Designing a minibinder for a DUF6455 protein

The target is a DUF6455 domain-containing protein from Rhodobacterales.

Target sequence: MTIREALGSFYAVREARLGQMGDMLDITGAMTALERGLCGDSELQSAVIRCLNCRNDEACKAWLAKAEHGAPPPSFCPNAQLFDGLRPR

Starting binder sequence: MKVPRRYRKKVRKVVKEKGLSDEDFELAIEQIEEFQRSLSRKLRAGEENGRSMMEVAVREVLAFIEAL

This is the structural model for those sequences.
């Protein structure tokens, strides 16, 4: 395996995880507040890092497959509190 | 967004320490820039978050290279 192939695989895993984060923001209704800049810069950075280091990948995929739009963020998510605070009232 | 000079220097140092080529350095830079664009797109983050997203992208790619 070349370094190019190794980096490609690494990127694909990270890309998939970021897609899950985006989907969760959309489903929970937190994305609008993020788009409006209501999440501080350092808070957003920390949230991304928490998601990329999350060990709950399978639980996250399963939840995303079944969640109804408007659902509160699941408790296993390391960003559950942040996303819940960004949701419309 | 282009990788800032301070981060390019850091990436070059790590790539050299791992015995990797100049081609591998340029590939790492491309991956960082692509990752930063993906972060911004997927999180619909504005320009004000660009630096923080670049920091994340650099951190992730460097951690990968350091683990080789």
């Amino acid at each position: 395996m070349t370094i190019r192939e190794a980096l490609g695989s690494f990127y694909a895993v990270r890309e998939a995880r970021l897609g899950q984060m985006g989907d969760m923001l959309d489903i929970t209704g937190a994305m609008t507040a993020l788009e409006r800049g209501l999440c501080g810069d350092s808070e957003l950075q920390s949230a991304v890092i928490r998601c990329l280091n999350c060990r709950n990948d399978e639980a996250c995929k399963a939840w995303l497959a079944k969640a109804e739009h408007g659902a509160p963020p699941p408790s296993f998510c390391p960003n559950a509190q942040l996303f819940d605070g960004l949701r419309p009232r | 967004m282009k990788v800032p000079r301070r981060y390019r220097k850091k990436v070059r140092k790590v790539v050299k320490e791992k015995g990797l080529s100049d081609e591998d350095f340029e590939l790492a830079i491309e991956q960082i820039e692509e990752f930063q664009r993906s972060l911004s797109r997927k999180l619909r983050a504005g320009e004000e978050n660009g630096r923080s997203m670049m920091e994340v992208a650099v951190r992730e790619v460097l951690a990968f290279i350091e683990a080789l």

All structures and binding effects described here come from computation, and none has been measured.

1. What happens when the starting binder takes K42→E and L43→S in helix 2, plus S52→F in helix 3? Predicted binding is greatly reduced, so the start remains the working design. The mutant cannot be placed reliably on the target, leaving its contacts unknown. Plausibly, glutamate repels target E15, the lysine's salt-bridge partner, serine cannot cover target M21 as leucine does, and phenylalanine crowds target D41 and Q45.

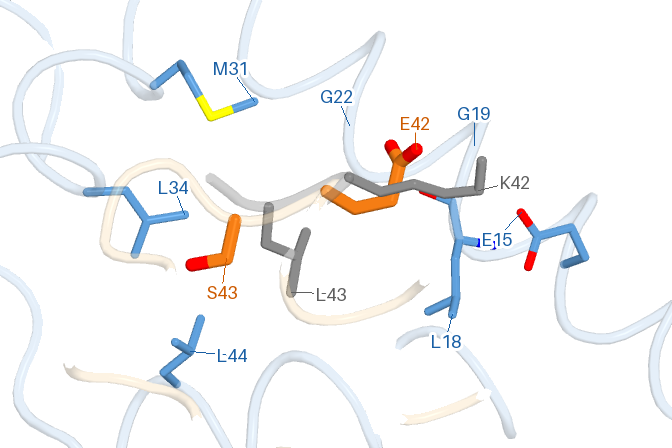
K42→E and L43→S overlaid on the earlier pose near target E15, L18 and G19, with old side chains gray, new ones orange and target residues blue. The close-ups each come from a single predicted structure, whose polar contacts are dashed; the text goes by what most predictions agree on, which may be fewer bonds.

2. Does moving one methyl group matter, as in L39→I in helix 2? It is predicted to boost binding greatly, and this becomes the working design. Both side chains rest against target L18 and V48, so the contacts do not explain the gain, though isoleucine may fit this nonpolar patch more snugly. Elsewhere, binder E48 approaches target D41, and binder S52 loses its hydrogen bond to that aspartate.

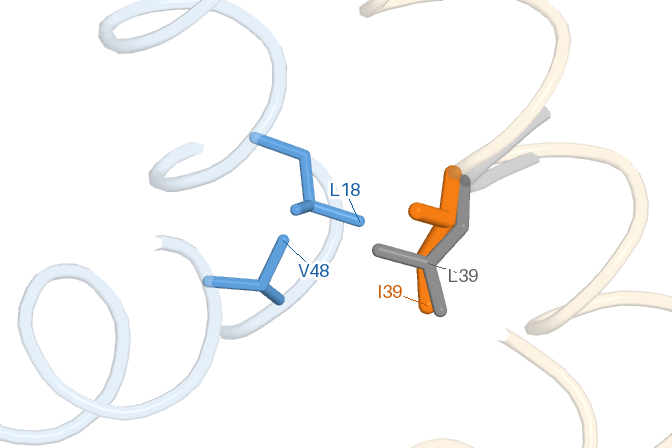
L39→I beside target L18 and V48.

3. What about K42→L in helix 2, G46→P in the following loop and F64→L in helix 3? The calculation disfavors the set, and it is dropped. Proline adds contact with target L34 and E35, and the new L64 still meets target A6, L7 and F10. Position 42 loses its salt bridge to target E15, one possible cost among several changes.

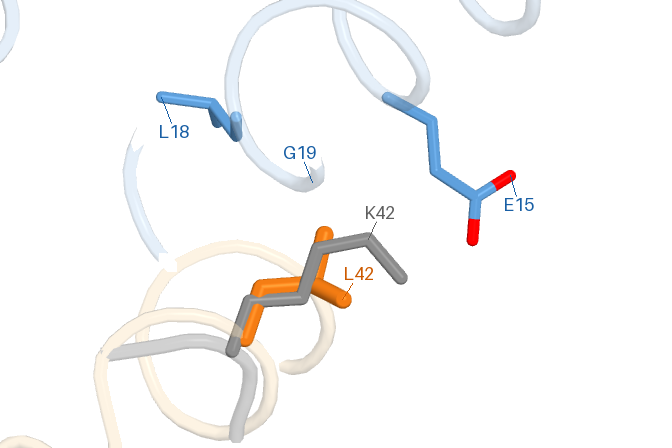
K42→L near target E15, L18 and G19.

4. How does the loop mutation R44→G fare with S52→A and V61→I in helix 3? The combination is computed to be strongly unfavorable and is discarded. Arginine forms salt bridges with target D26 and E35 and lies against target M31, whereas glycine only grazes that region. This loss probably outweighs the closer contact of alanine with target Q45 and of isoleucine with target L7 and F10.

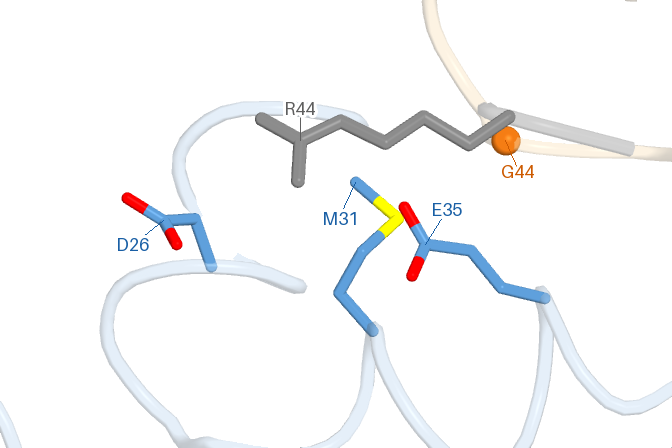
R44→G with target D26, M31 and E35.

5. And R44→E, joined by Q31→I in helix 2 and S52→N? Predicted binding falls sharply, so the working design stands. Glutamate still touches target M31, but both salt bridges vanish and a negative charge now sits beside target E35, a likely penalty. Isoleucine reaches target Y11 as well as L7, and position 52 keeps its backbone hydrogen bond to target Q45, while binder N49 loses its bond to target D41.

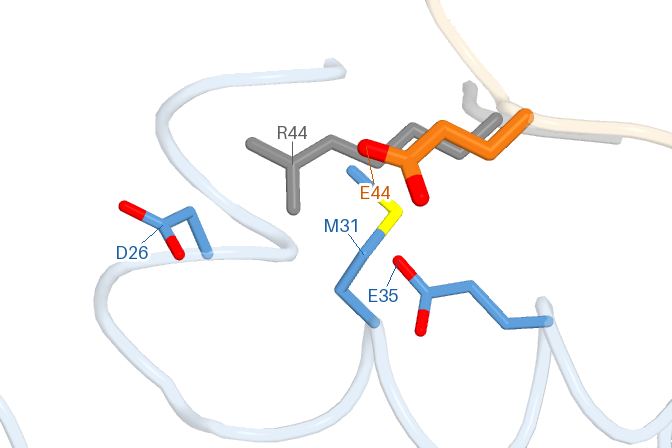
R44→E facing target D26, M31 and E35.

6. What comes of L20→F in a loop, D24→M in helix 2 and V61→L? Together they are predicted to diminish binding and are left behind. Phenylalanine stays on target I3, methionine extends from I3 to target R4 and L7, and leucine settles against target F10. These additions may not repay the lost hydrogen bond between binder S38 and target E15.

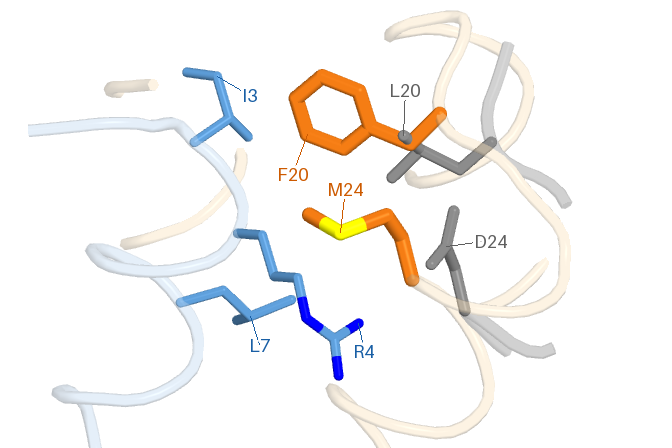
D24→M and L20→F near target I3, R4 and L7.

7. How does the binder respond to S38→A in helix 2, with N49→D and E55→Q in helix 3? This design is disfavored by the calculation and set aside. Asparagine 49 hydrogen-bonds to target D41 and the backbone of target C39. Aspartate loses both bonds and brings like charges together, making it a likely culprit. Alanine exchanges a hydrogen bond to target E15 for contact with target Y11, and glutamine preserves the bond to target Q45.

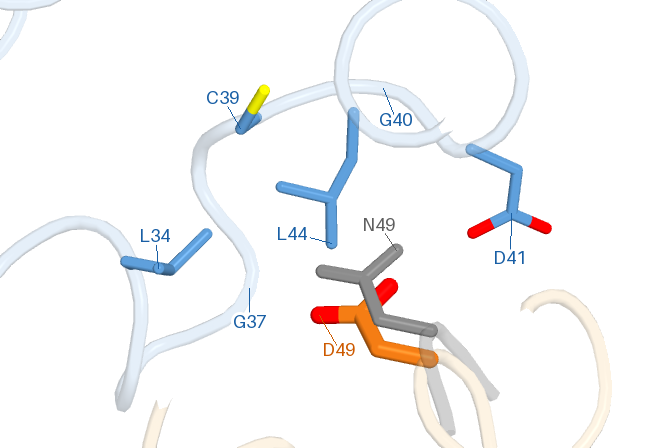
N49→D beside target C39, D41 and L44.

8. What does N49→V do alone? It is predicted to be very harmful and is not kept. Valine retains the contact with target L44, but its side chain cannot hydrogen-bond to target C39 or D41. With no other mutation involved, this suggests that those polar links are the asparagine's main contribution.

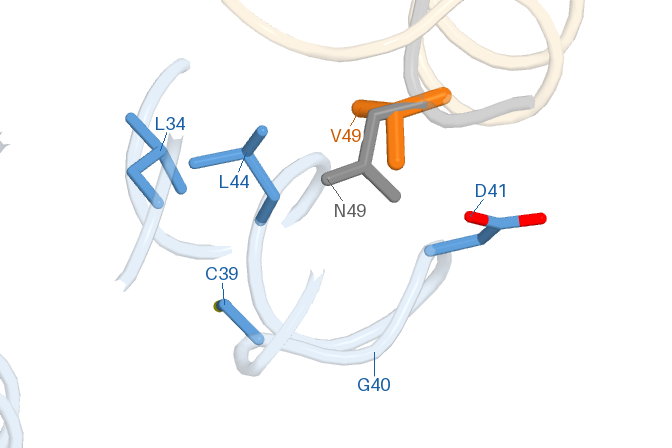
N49→V among target C39, D41 and L44.

9. And G46→P by itself? Predicted binding is essentially unchanged, and the working design keeps glycine. Where glycine has no lasting contact, proline touches target E35 and G37, and binder A45 meets target L34. Extra contact along this loop apparently adds little.

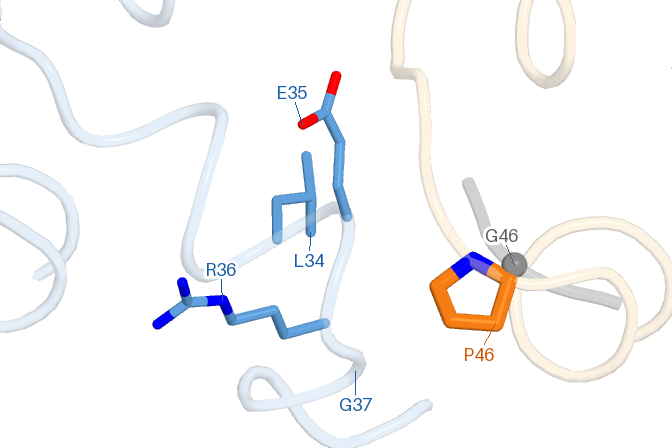
G46→P next to target L34, E35 and G37.

10. What if helix 3 takes S52→A, M53→L and V61→I? The trio is computed to be unfavorable and is dropped. Alanine preserves serine's contacts, and isoleucine leans on target F10. Leucine, however, reaches only target L44, where methionine spans L44 and Q45. The shorter reach may matter, though this design cannot isolate it.

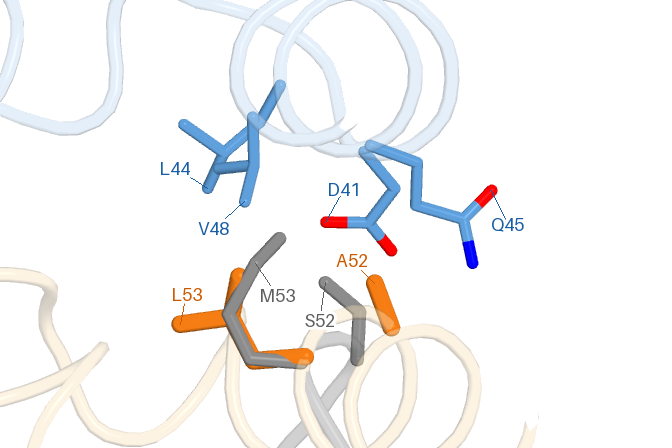
M53→L and S52→A opposite target D41, L44 and Q45.

11. Does E34→L in helix 2 change anything? It is predicted to be harmless but no real help, and glutamate stays in the working design. Either side chain lies against target Y11, suggesting that the ring accepts a charged or a nonpolar neighbor here.

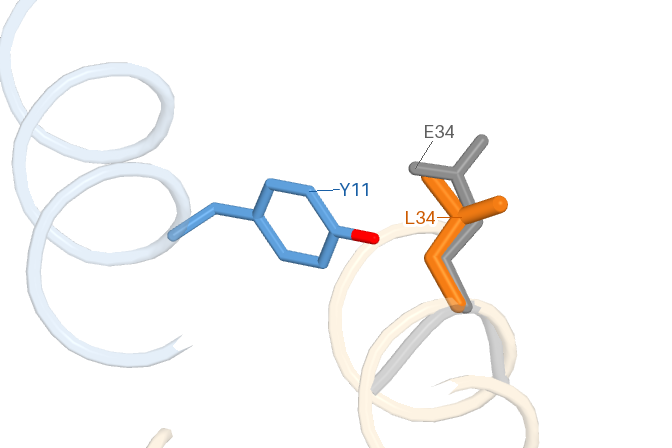
E34→L beside target Y11.

12. What if E34→L comes with F35→L and S38→A, all in helix 2? Predicted binding is improved, and all three enter the working design. Binder L34 and A38 contact target Y11, while position 35 leaves target Y11, R14, L18 and L52 for F10. Positions 38 and 42 lose their polar links to target E15, and binder E23 gains a salt bridge to target R4. The contacts offer no clear explanation, though leucine and alanine may stabilize the helix. No single mutation can take the credit.

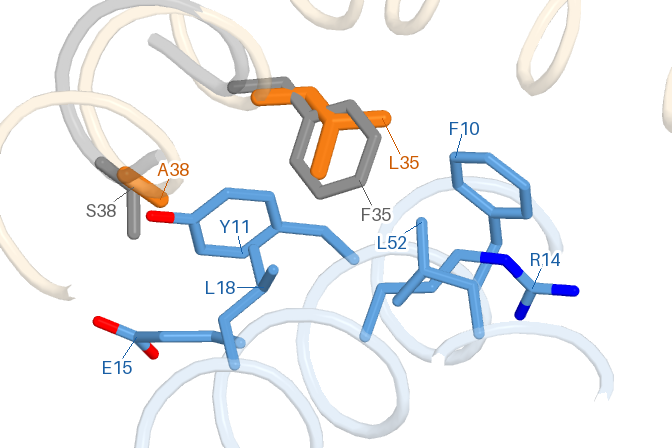
F35→L and S38→A near target F10, Y11, R14 and E15.

13. How do K42→L, G46→P and F64→L behave on this new background? They are again predicted to diminish binding and are discarded. Proline meets target L34 and E35, position 64 keeps its partners, and binder L42 touches target E15, L18 and G19. This time there is no salt bridge at 42 to lose, so that explanation cannot cover both results.

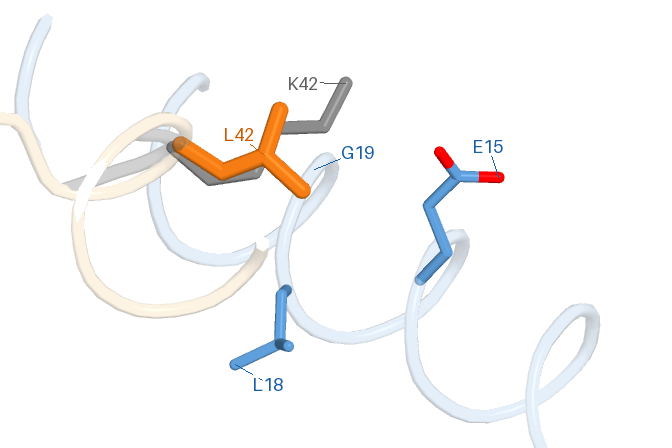
K42→L alongside target E15, L18 and G19.

14. What follows from E23→Q in helix 2, with S52→H and M53→N? The calculation strongly disfavors them, and none is kept. Glutamine gives up the salt bridge to target R4, position 52 loses its backbone hydrogen bond to target Q45, and asparagine lacks methionine's contacts with target L44 and Q45. Binder N49 also leaves target L44, so this end of helix 3 probably sits less securely.

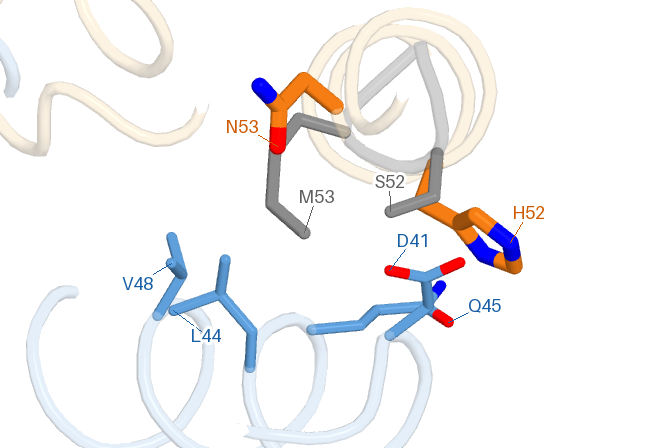
S52→H and M53→N with target D41, L44 and Q45.

15. What does K42→L do on its own? It is predicted to be harmful, so lysine stays. Both residues touch target L18 and G19, and the direct contacts do not explain the difference. Lysine may offer longer-range attraction to acidic target residues, or may simply suit a partly exposed site.

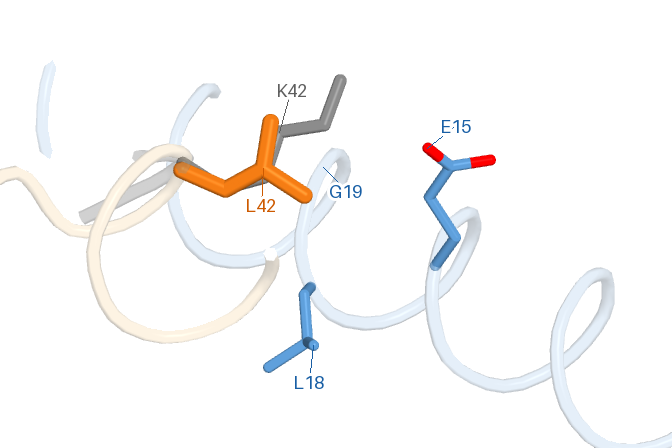
The single mutation K42→L near target E15, L18 and G19.

16. How about L27→F, A28→G and L43→Y along helix 2? Predicted binding is much reduced, and the working design stands. Phenylalanine adds target I3 and L7 to its position's contact with R4. Tyrosine reaches beyond target M21 to L25, L34 and L44 and hydrogen-bonds to the target backbone at L18 and G22. Yet binder R44 loses target D26 and M31. Tyrosine may displace that arginine, and glycine, which hardly meets the target, may weaken the helix.

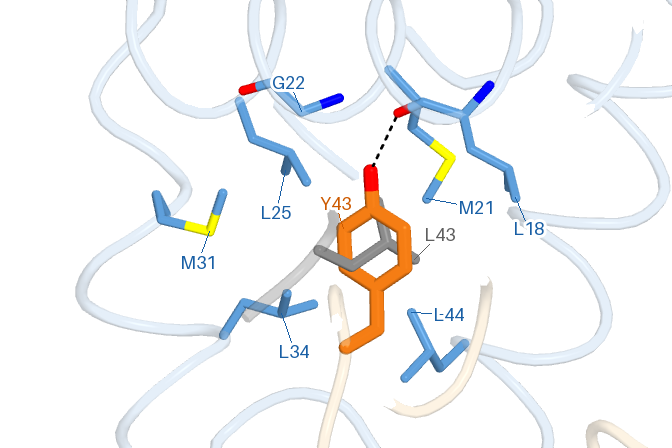
L43→Y among target L18, M21, G22 and L25.

17. What results from Q31→Y, with E60→Q and V61→I in helix 3? The set is favored by the calculation and becomes the working design. Tyrosine stretches across target L7, G8 and Y11, where glutamine meets only L7. Binder Q60 replaces a salt bridge to target R14 with a hydrogen bond, keeps target L52 and adds F10, which position 61 continues to touch. Broader coverage of this target helix may be the benefit, though the contributions cannot be separated.

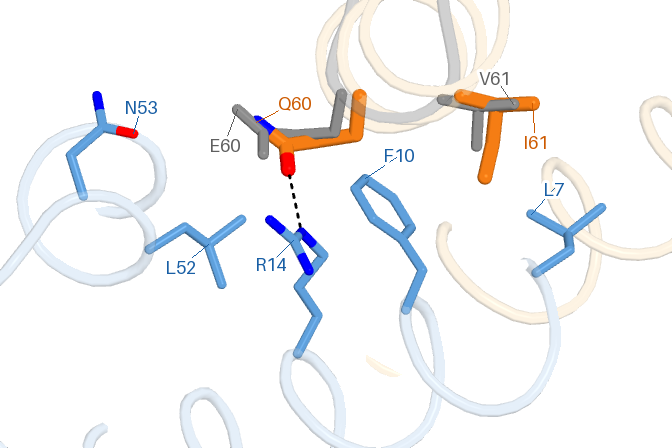
E60→Q and V61→I near target F10, R14 and L52.

18. What of L27→F and A38→G in helix 2, with F64→Y? They are computed to be unfavorable and are not adopted. Tyrosine keeps the contacts with target A6, L7 and F10, but position 27 loses target L7, and binder E23 loses its salt bridge to target R4. Position 38 only skims the target either way, so any cost of glycine may lie in helix stability.

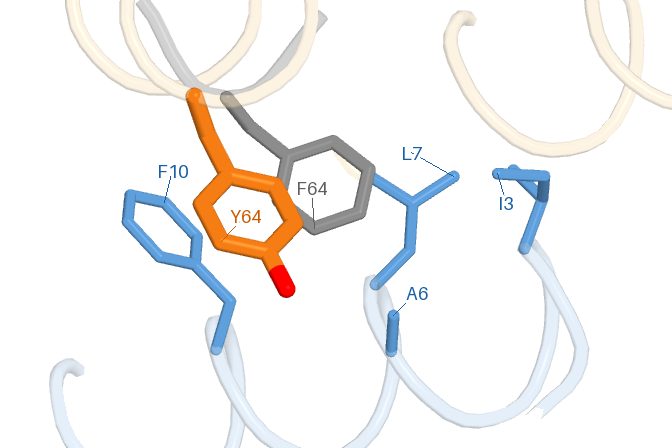
F64→Y beside target A6, L7 and F10.

The best design overall is design 17, which carries Q31→Y, E34→L, F35→L, S38→A, L39→I, E60→Q and V61→I and is predicted to bind far better than the start.

Its sequence: MKVPRRYRKKVRKVVKEKGLSDEDFELAIEYIELLQRAISRKLRAGEENGRSMMEVAVRQILAFIEAL

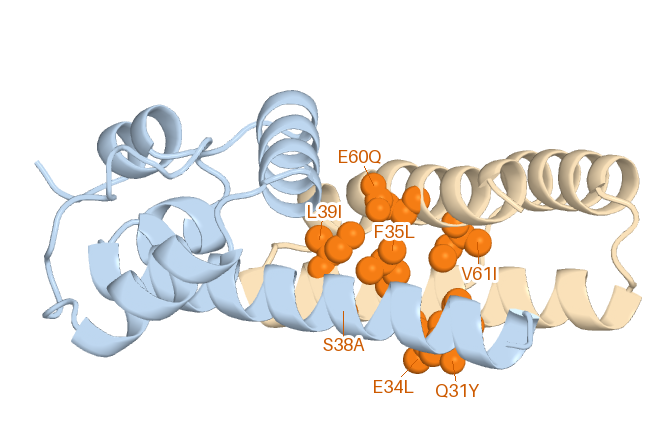
The final complex, with the target pale blue, the binder pale orange and side chains that differ from the start as orange spheres.

What, then, does this target want? The predictions favor nonpolar coverage of target I3, L7, F10 and Y11, supplied by binder L20, L27, Y31, L34, L35, I61, F64 and L68. Isoleucine at binder position 39, against target L18 and V48, is the clearest single gain. They also favor asparagine at 49 to hydrogen-bond with target C39 and D41, and lysine over leucine at 42. Combined mutations point, less directly, to arginine at 44 for target D26 and E35, serine at 52 and methionine at 53 beside target Q45, and glutamine at 60 near target R14.

The predictions argue against acidic residues at binder positions 42, 44 and 49, and against glycine in helix 2, although each appears only alongside other mutations. They also warn against adding bulk merely to touch more of the target, since several designs gain contacts and still lose predicted binding.